Tuning a minibinder against deoxyribose-phosphate aldolase

The starting design was a 64-residue minibinder that laid three helices against a mostly helical patch of deoxyribose-phosphate aldolase from Eubacteriales.

Target sequence: MDMKKSFVISRTDHTVLKQTASRADVEQATLIAARFKAASVCVPPCYVEDAVRAADGQIRVCGVAGFPNGYVSTDAKIFEIAGMLEDGAEEIDVVLNIGALKAGETEYVKTELEALRALTEGYILKVIAETCFLTREEKLLALKLIGDCGADFIKTSTGFGGGGATEEDVSLFKRHLPDGLKIKASGGIKTFEQAAKFLLLGCDRIGASGLLGNDFIEEEIKI

Starting binder: MSRAARQFFPDGEETEDGLERMIAFIEDMIERLREVAKIKGDSEEDAEEKHAYYVSIFLQRYVL

Modelled complex:
């Protein structure tokens, strides 16, 4: 099965989240994402306004919340997200409280996700599970809680946890996916071939920082 | 002009259309914060206190 690079790009959130990222880095990434018609540009919270201004309506801006560790208080996540929506973000990628999930504090995780979904109603909400820290059972619990709150995506990884997207995890999510929930694969996706495989497995979005460059040439990706 | 207000005035001019969009956004966010407070509150009284708190912090962003 052949897949065009432009299709892969159209399903990619072009990502600039290095801890050293500057305002200029975010502005440049935004222009690149717009030029190549990516799905969005994914940026640090403090640079959402700068990205929205640089985008000039040509690319959706996604901000990250509670990123990357997830153990930010629910109120802090609320204010961070409200501020990003105010700055013009159209999508939010929030990290769930990984420690609370692993400790079996499911009511805490559920209440937090419900509050964040209410805050973001009408916007795209993606919840990062950070699968590299989770057992199979914990992945399925995260999937259920994320689906139950009405999020738009389960996202595999921050890119900071030491492990990224895997075919095993995407396949597990796909087999158990609640109606209306989509998958974003992120972390360690460095080639168009890798991205295309995740899309074929059933992901609807790819998170990547290295797929777009000034020398891109349209061609087919053989899978 | 406050940082929060700038998105509604792309040319820096406080137009009537920009003001209307800003007010609509603020009203919508106040309602979203009410729903958040209901979810997090331990009682109806606690939810009202949380809502007032969230709104007070949020609105300070528009002080010029």
């Amino acid at each position: 099965m052949d897949m065009k690079k432009s299709f892969v790009i159209s399903r990619t959130d072009h990502t600039v989240l290095k801890q050293t990222a500057s305002r200029a880095d975010v502005e440049q990434a935004t222009l690149i994402a717009a030029r190549f018609k990516a799905a969005s540009v994914c940026v640090p919270p403090c640079y959402v306004e700068d990205a929205v201004r640089a985008a000039d309506g040509q690319i959706r801006v996604c901000g990250v919340a509670g990123f990357p560790n997830g153990y930010v208080s629910t109120d802090a996540k609320i204010f961070e997200i409200a501020g990003m929506l105010e700055d013009g973000a159209e999508e939010i990628d929030v990290v769930l409280n990984i420690g609370a999930l692993k400790a079996g504090e499911t009511e805490y995780v559920k209440t937090e996700l419900e509050a964040l979904r209410a805050l973001t109603e009408g916007y795209i909400l993606k919840v990062i599970a950070e699968t590299c820290f989770l057992t199979r059972e914990e992945k399925l619990l995260a999937l259920k809680l994320i689906g139950d709150c009405g999020a738009d995506f389960i996202k595999t990884s921050t890119g900071f946890g030491g492990g990224g997207a895997t075919e095993e995890d995407v396949s597990l999510f796909k087999r158990h996916l609640p109606d209306g929930l989509k998958i974003k694969a992120s972390g360690g996706i460095k080639t168009f071939e890798q991205a295309a495989k995740f899309l074929l497995l059933g992901c609807d979005r790819i998170g990547a920082s290295g797929l777009l460059g000034n020398d891109f040439i349209e061609e087919e990706i053989k899978i | 002009m406050s940082r929060a207000a700038r998105q509604f005035f792309p040319d820096g001019e406080e137009t009537e259309d920009g003001l209307e969009r800003m007010i609509a956004f603020i009203e919508d966010m106040i309602e979203r914060l009410r729903e958040v407070a209901k979810i997090k509150g331990d009682s109806e009284e606690d939810a009202e206190e949380k809502h007032a708190y969230y709104v007070s912090i949020f609105l300070q962003r528009y002080v010029l």

The binder's first helix made polar contacts with target Glu49 and Glu86. Its second covered a greasier stretch that included target Ile78, Leu85, Ala115 and Leu119, while its third brought aromatic rings against target Phe79 and Glu86.

All structures and outcomes here were computed, and none was measured in an experiment. Each round changed binder residues in the best design so far, called the incumbent.

1. The first round put serine in place of Arg3, lysine in place of Gln7 and isoleucine in place of Phe25. Arg3 had formed a salt bridge with target Glu49, Gln7 had hydrogen-bonded to the target's Glu86 backbone, and Phe25 had rested on target Leu85 and Glu86. The changes severely compromised predicted affinity. Lys7 kept the backbone bond, but Ile25 only grazed the target, and binder positions 3 and 6 both lost their salt bridges. Either kind of loss could have mattered.

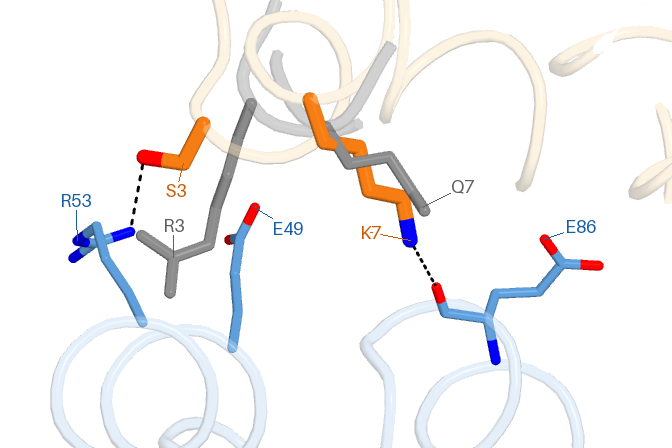
Serine for Arg3 and lysine for Gln7 near target Glu49, Arg53 and Glu86, with the old binder laid onto the new pose, old side chains gray, new ones orange and target residues blue. These views use one predicted model apiece and draw its polar contacts as dashes; the description keeps to bonds found in a majority of the models.

2. In helix 2, leucine went in place of Arg32 and valine in place of Ile39. Arg32 had hydrogen-bonded to the backbone of target Leu119 and Glu121, while Ile39 had leaned on target Glu114 and Ala115. Modelled affinity showed a steep decline from the incumbent. No reliable pose emerged, perhaps because leucine's side chain cannot donate hydrogen bonds.

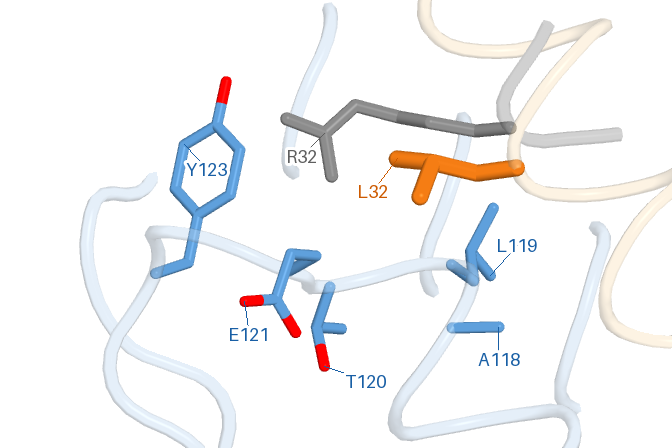
Leucine for Arg32, laid onto the earlier pose near target Leu119, Glu121 and Tyr123.

3. Next came glutamine in place of Arg32 and isoleucine in place of Arg61, a helix 3 residue that had paired with target Glu86. With these changes, predicted binding went sharply down, and the binder could not be placed with confidence. Glutamine can donate hydrogen bonds but may have been too short, and isoleucine could not preserve the salt bridge.

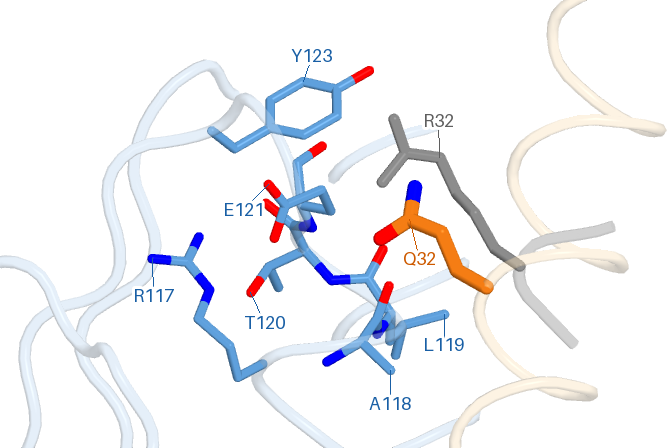
Glutamine for Arg32, laid onto the earlier pose near target Leu119, Glu121 and Tyr123.

4. Leucine went in place of both Gln7 and Arg61, two polar partners of target Glu86. The pair badly weakened computed affinity. Both leucines merely brushed the target, suggesting that hydrophobic side chains found little to hold at this acidic edge.

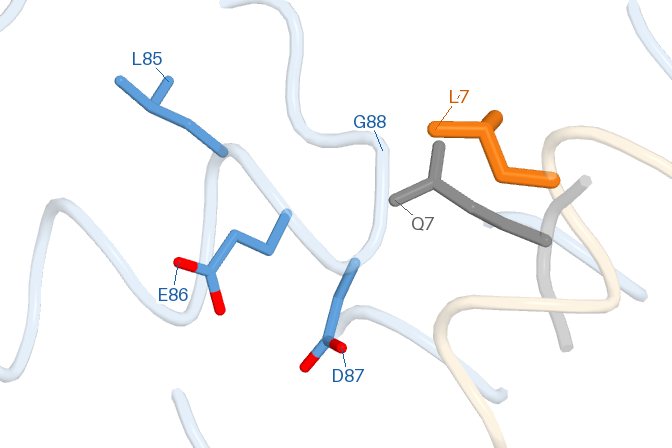
Leucine for Gln7 beside target Glu86, Asp87 and Gly88.

5. This round put methionine in place of Lys40 and tyrosine in place of Phe58. Lys40, in helix 2, had touched target Thr74, Ile78 and Ala115 and paired with Asp75; Phe58, in helix 3, had met target Glu86. The prediction was an improvement in affinity, making this the new incumbent. Met40 sat against target Thr74 and Ala115, and Tyr58 added contact with target Ala82. An uncharged chain may have suited the fairly nonpolar spot at position 40, though neither change was tried alone.

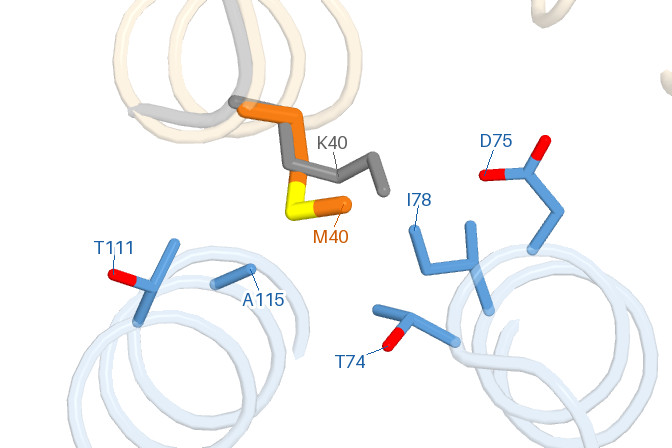
Methionine for Lys40 among target Thr74, Asp75, Ile78 and Ala115.

6. Tyrosine went in place of Ala4, which had skimmed target Glu86, and methionine in place of Tyr53, which had rested on target Phe79. Expected binding went down. Tyr4 reached target Glu86 and Asp87, and Met53 still met Phe79, but binder Tyr54 lost its hold on target Asp75. That loss may have outweighed the added contact.

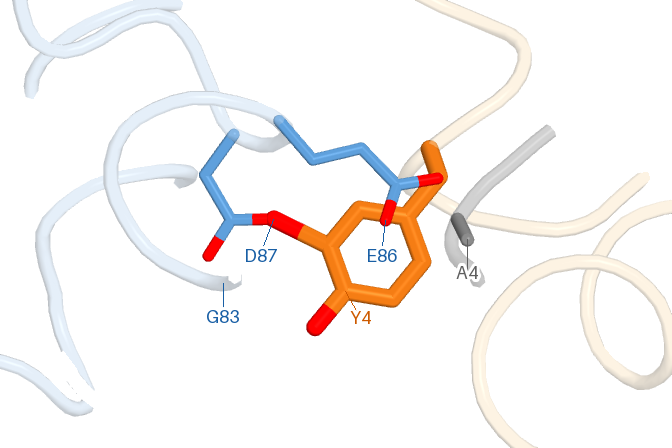
Tyrosine for Ala4 near target Gly83, Glu86 and Asp87.

7. Glutamate went in place of Phe8 and arginine in place of Tyr54. Phe8 had only just reached target Glu86, whereas Tyr54 had hydrogen-bonded to target Asp75 and covered Ile78 and Phe79. The changes compromised predicted affinity. Arg54 kept only the Phe79 contact, Glu8 found no steady partner, and binder Gln7 lost its backbone bond. Both the missing ring and an added acid near an acidic surface were plausible causes.

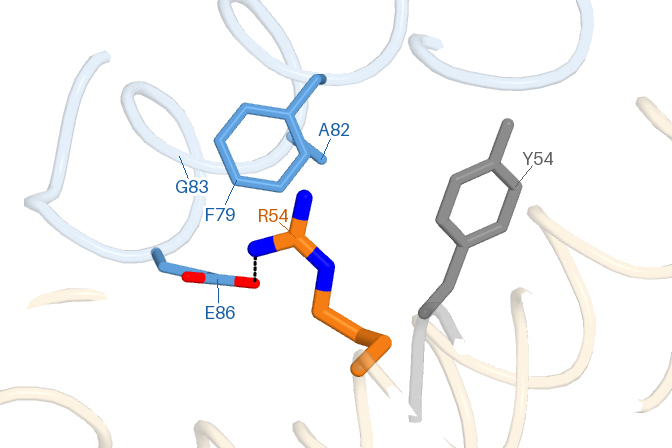
Arginine for Tyr54 near target Phe79 and Ala82, with the old binder laid onto the new pose.

8. Methionine went in place of Arg6, the salt-bridge partner of target Glu49, and glycine in place of Ile39, which had covered target Glu114 and Ala115. Computed affinity fell below the incumbent's. Met6 made no lasting contact and Gly39 scarcely reached target Thr111. Besides giving up packing, glycine may have loosened the helix.

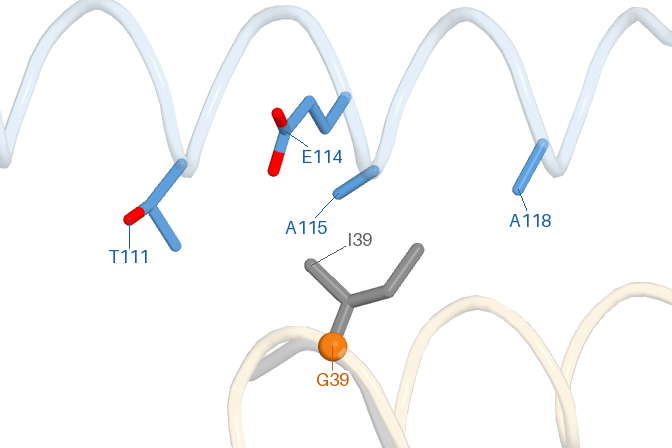
Glycine for Ile39 near target Thr111, Glu114 and Ala115.

9. Leucine went in place of both Met40, which had touched target Thr74 and Ala115, and Ile57, which had touched target Phe79. Predicted binding stayed about level, and the incumbent remained. Both leucines kept those contacts, so the two sites appeared to tolerate similar hydrophobic side chains.

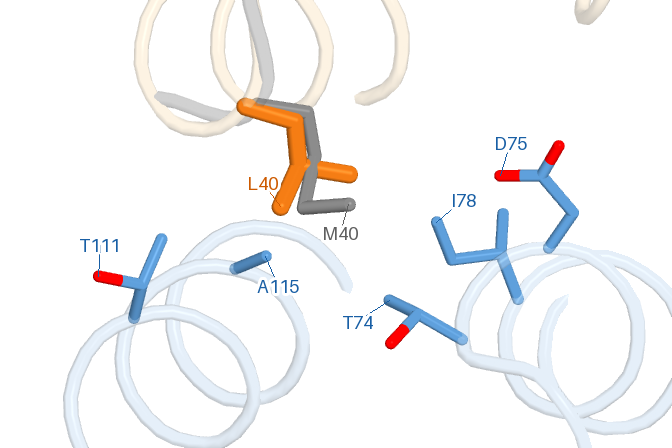
Leucine for Met40 near target Thr74, Ile78 and Ala115.

10. This round put aspartate in place of Phe25, serine in place of Leu33 and leucine in place of Tyr53. Phe25 had covered target Leu85 and Glu86, Leu33 had grazed target Ile78 and Leu119, and Tyr53 had met target Phe79. The combination greatly reduced modelled affinity and left no trustworthy pose. Aspartate probably suited neither a greasy neighbour nor an acidic one, and serine may have weakened the binder's core.

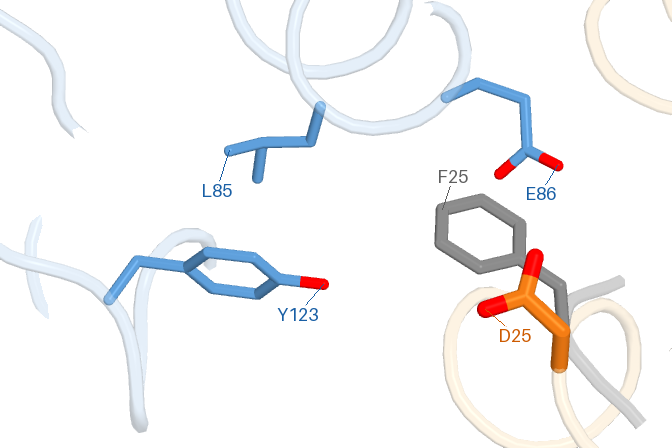
Aspartate for Phe25 near target Leu85, Glu86 and Tyr123.

11. Glutamate went in place of Arg6, tyrosine in place of Phe25 and arginine in place of Tyr54. Their target partners had included Glu49, Leu85 and Asp75, respectively. The predicted result was a decline in affinity. Tyr25 hydrogen-bonded to the target's Leu85 backbone and Arg54 paired with target Asp75, but Glu6 made no steady contact. The new bonds apparently did not repay the lost packing and the charge reversal near target Glu49.

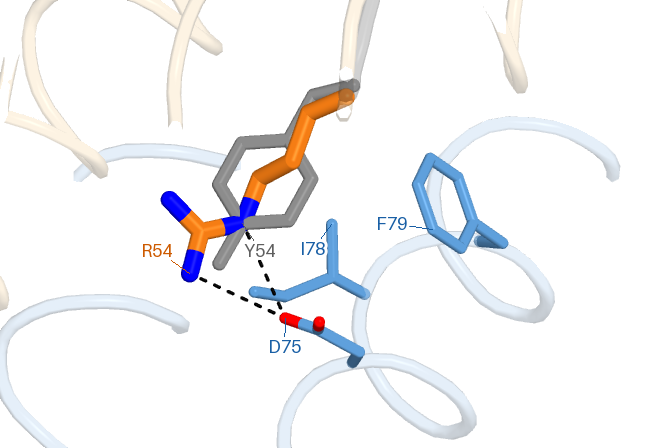
Arginine for Tyr54 beside target Asp75, Ile78 and Phe79.

12. Leucine went in place of Met40, phenylalanine in place of Tyr54 and glutamate in place of Arg61. Met40 had touched target Thr74 and Ala115, Tyr54 had bonded to target Asp75, and Arg61 had paired with target Glu86 and Asp87. Computed binding went down. Leu40 kept its contacts, as in round 9, but Phe54 shifted to target Ala82 and Glu61 disengaged. The missing hydroxyl and repulsion between acids were the likelier causes.

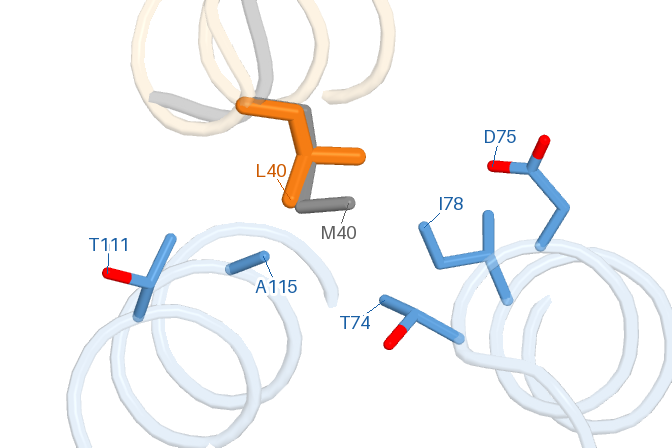
Leucine for Met40 among target Thr74, Asp75 and Ala115.

13. Tyrosine went in place of Arg32 and arginine in place of Tyr54, which had bonded to the target's backbone and its Asp75, respectively. The changes cut predicted affinity sharply. With no dependable pose, contacts could not explain the result, though the milder declines of other Arg54 designs cast suspicion on position 32.

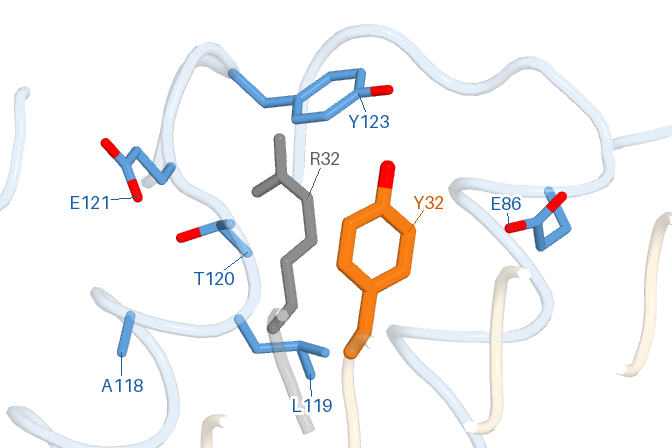
Tyrosine for Arg32 near target Leu119, Glu121 and Tyr123.

14. Tyrosine in place of Arg32 was next paired with isoleucine in place of Val36, which had nestled among target Ile78, Ala115 and Leu119. Modelled affinity fell far below the incumbent's, and the pose was again uncertain. Losing arginine's backbone bonds was a likely cause, and the larger isoleucine may have added crowding.

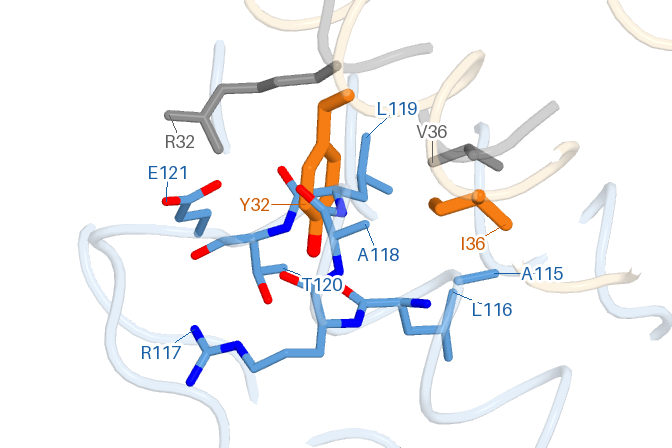
Tyrosine for Arg32 and isoleucine for Val36, laid onto the earlier pose near target Ala115, Leu119 and Glu121.

15. This round put arginine in place of Gln7, valine in place of Ile57 and leucine in place of Arg61. Gln7 and Arg61 had both engaged target Glu86 and Asp87, while Ile57 had touched target Phe79. Predicted binding went up, and all three changes were carried forward. Arg7 hydrogen-bonded to the backbone of target Leu85 and Glu86 and lay along Asp87 and Gly88. Val57 kept its contact, Leu61 had no steady one, and binder Tyr62 moved its hydrogen bond from target Glu86 to the Phe79 backbone. Arg7's longer reach may have more than offset the lost salt bridges.

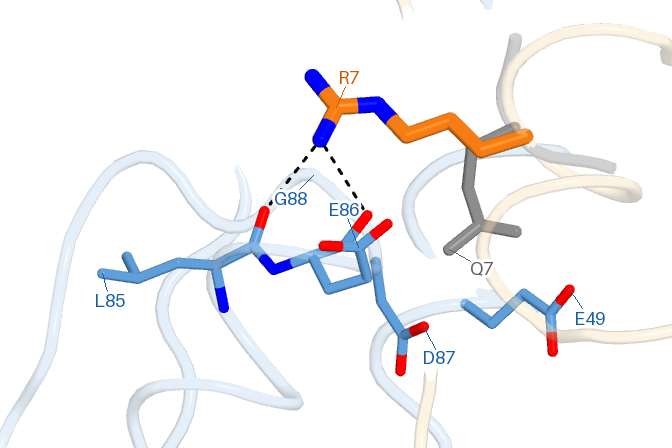
Arginine for Gln7 beside target Leu85, Glu86, Asp87 and Gly88.

16. Histidine went in place of Arg3, by then paired with target Asp87, and serine in place of Asp42, a loop residue with no regular target contact. The changes boosted predicted affinity, giving a new incumbent. His3 lay against target Asp87 and hydrogen-bonded to it, while Ser42 stayed out of the interface. A snugger fit at position 3 or one less acid in the loop could have helped.

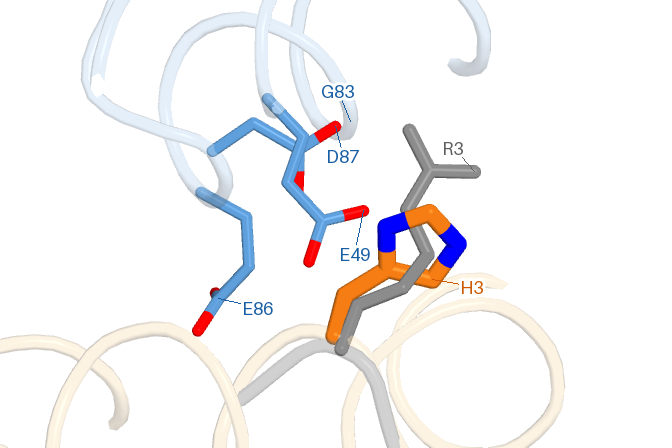
Histidine for Arg3 near target Glu49, Glu86 and Asp87.

17. Arginine went in place of His3 and glutamine in place of Arg7, restoring the starting residues opposite target Leu85 through Gly88. The prediction was a large drop in affinity. Arg3 hardly reached the target, and Gln7 kept only the bond to the target's Glu86 backbone. As in round 4, Leu61 without Arg7 fared poorly, hinting that this edge needed an arginine at one of those positions.

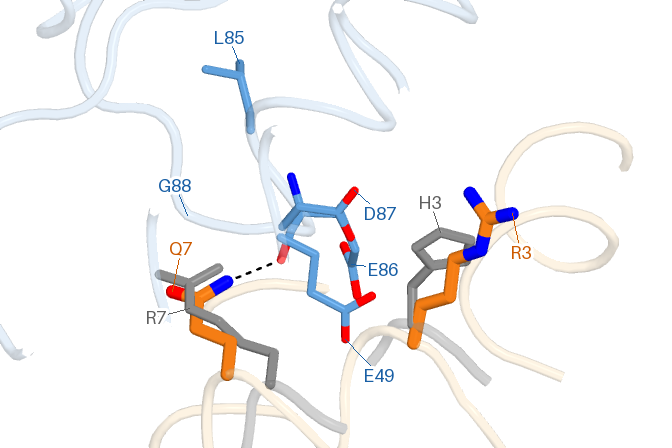
Glutamine for Arg7 and arginine for His3 near target Glu49, Leu85, Glu86 and Asp87.

18. Tyrosine went in place of Arg32, leucine in place of Met40 and arginine in place of Tyr62. Arg32 had bonded to the target backbone at Leu119 and Glu121, and Tyr62 at Phe79, while Met40 had touched target Thr74 and Ala115. Expected binding went steeply down. Leu40 kept its contacts and Arg62 gained salt bridges with target Glu86 and Asp87, but Tyr32 made no backbone bonds and binder His3 let go of Asp87. Losing Arg32 again seemed the likeliest cause.

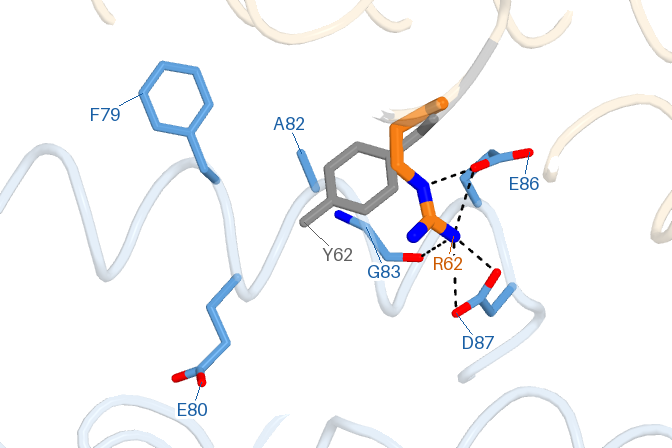
Arginine for Tyr62 near target Phe79, Gly83, Glu86 and Asp87.

The best design came from round 16 and was predicted to bind far better than the start, with a confidently modelled interface. It carried Met40 and Tyr58 from round 5, Arg7, Val57 and Leu61 from round 15, and His3 and Ser42 from round 16.

Final binder: MSHAARRFFPDGEETEDGLERMIAFIEDMIERLREVAKIMGSSEEDAEEKHAYYVSVYLQLYVL

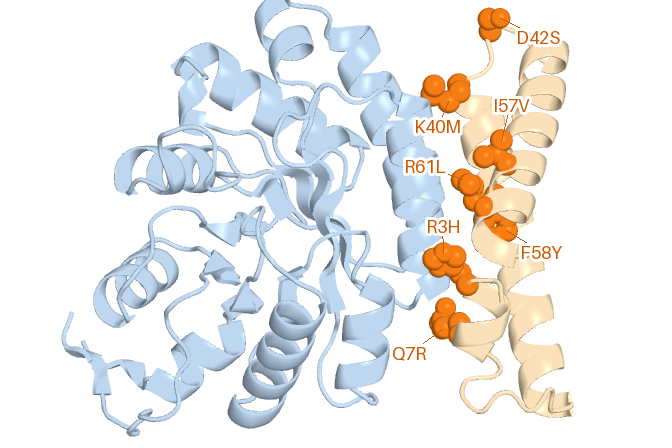
The whole final complex, with the target pale blue, the binder pale orange and side chains that differ from the start as orange spheres.

The predictions favored a hydrophobic face flanked by hydrogen bonds to the target's backbone, although changes always came in groups, so individual roles remained inferences. The clearest preference was for arginine at binder position 32, reaching target Leu119 and Glu121: every design without it fared far worse. In helix 1, they favored Arg7 at the backbone of target Leu85 and Glu86, His3 at target Asp87, and Arg6 at target Glu49.

Across the face, they favored binder Phe25 over target Leu85, nonpolar side chains at positions 36 and 39, and methionine or leucine at 40. Binder Met29 also packed there but was never varied. Around target Phe79, they favored tyrosines at binder positions 53, 54 and 62 and an aliphatic residue at 57, with Tyr58 bonding to target Glu86. They disfavored acids at binder positions 6, 8, 25 and 61, trimming hydrophobic residues to glycine or serine, and trading established packing or backbone bonds for new salt bridges.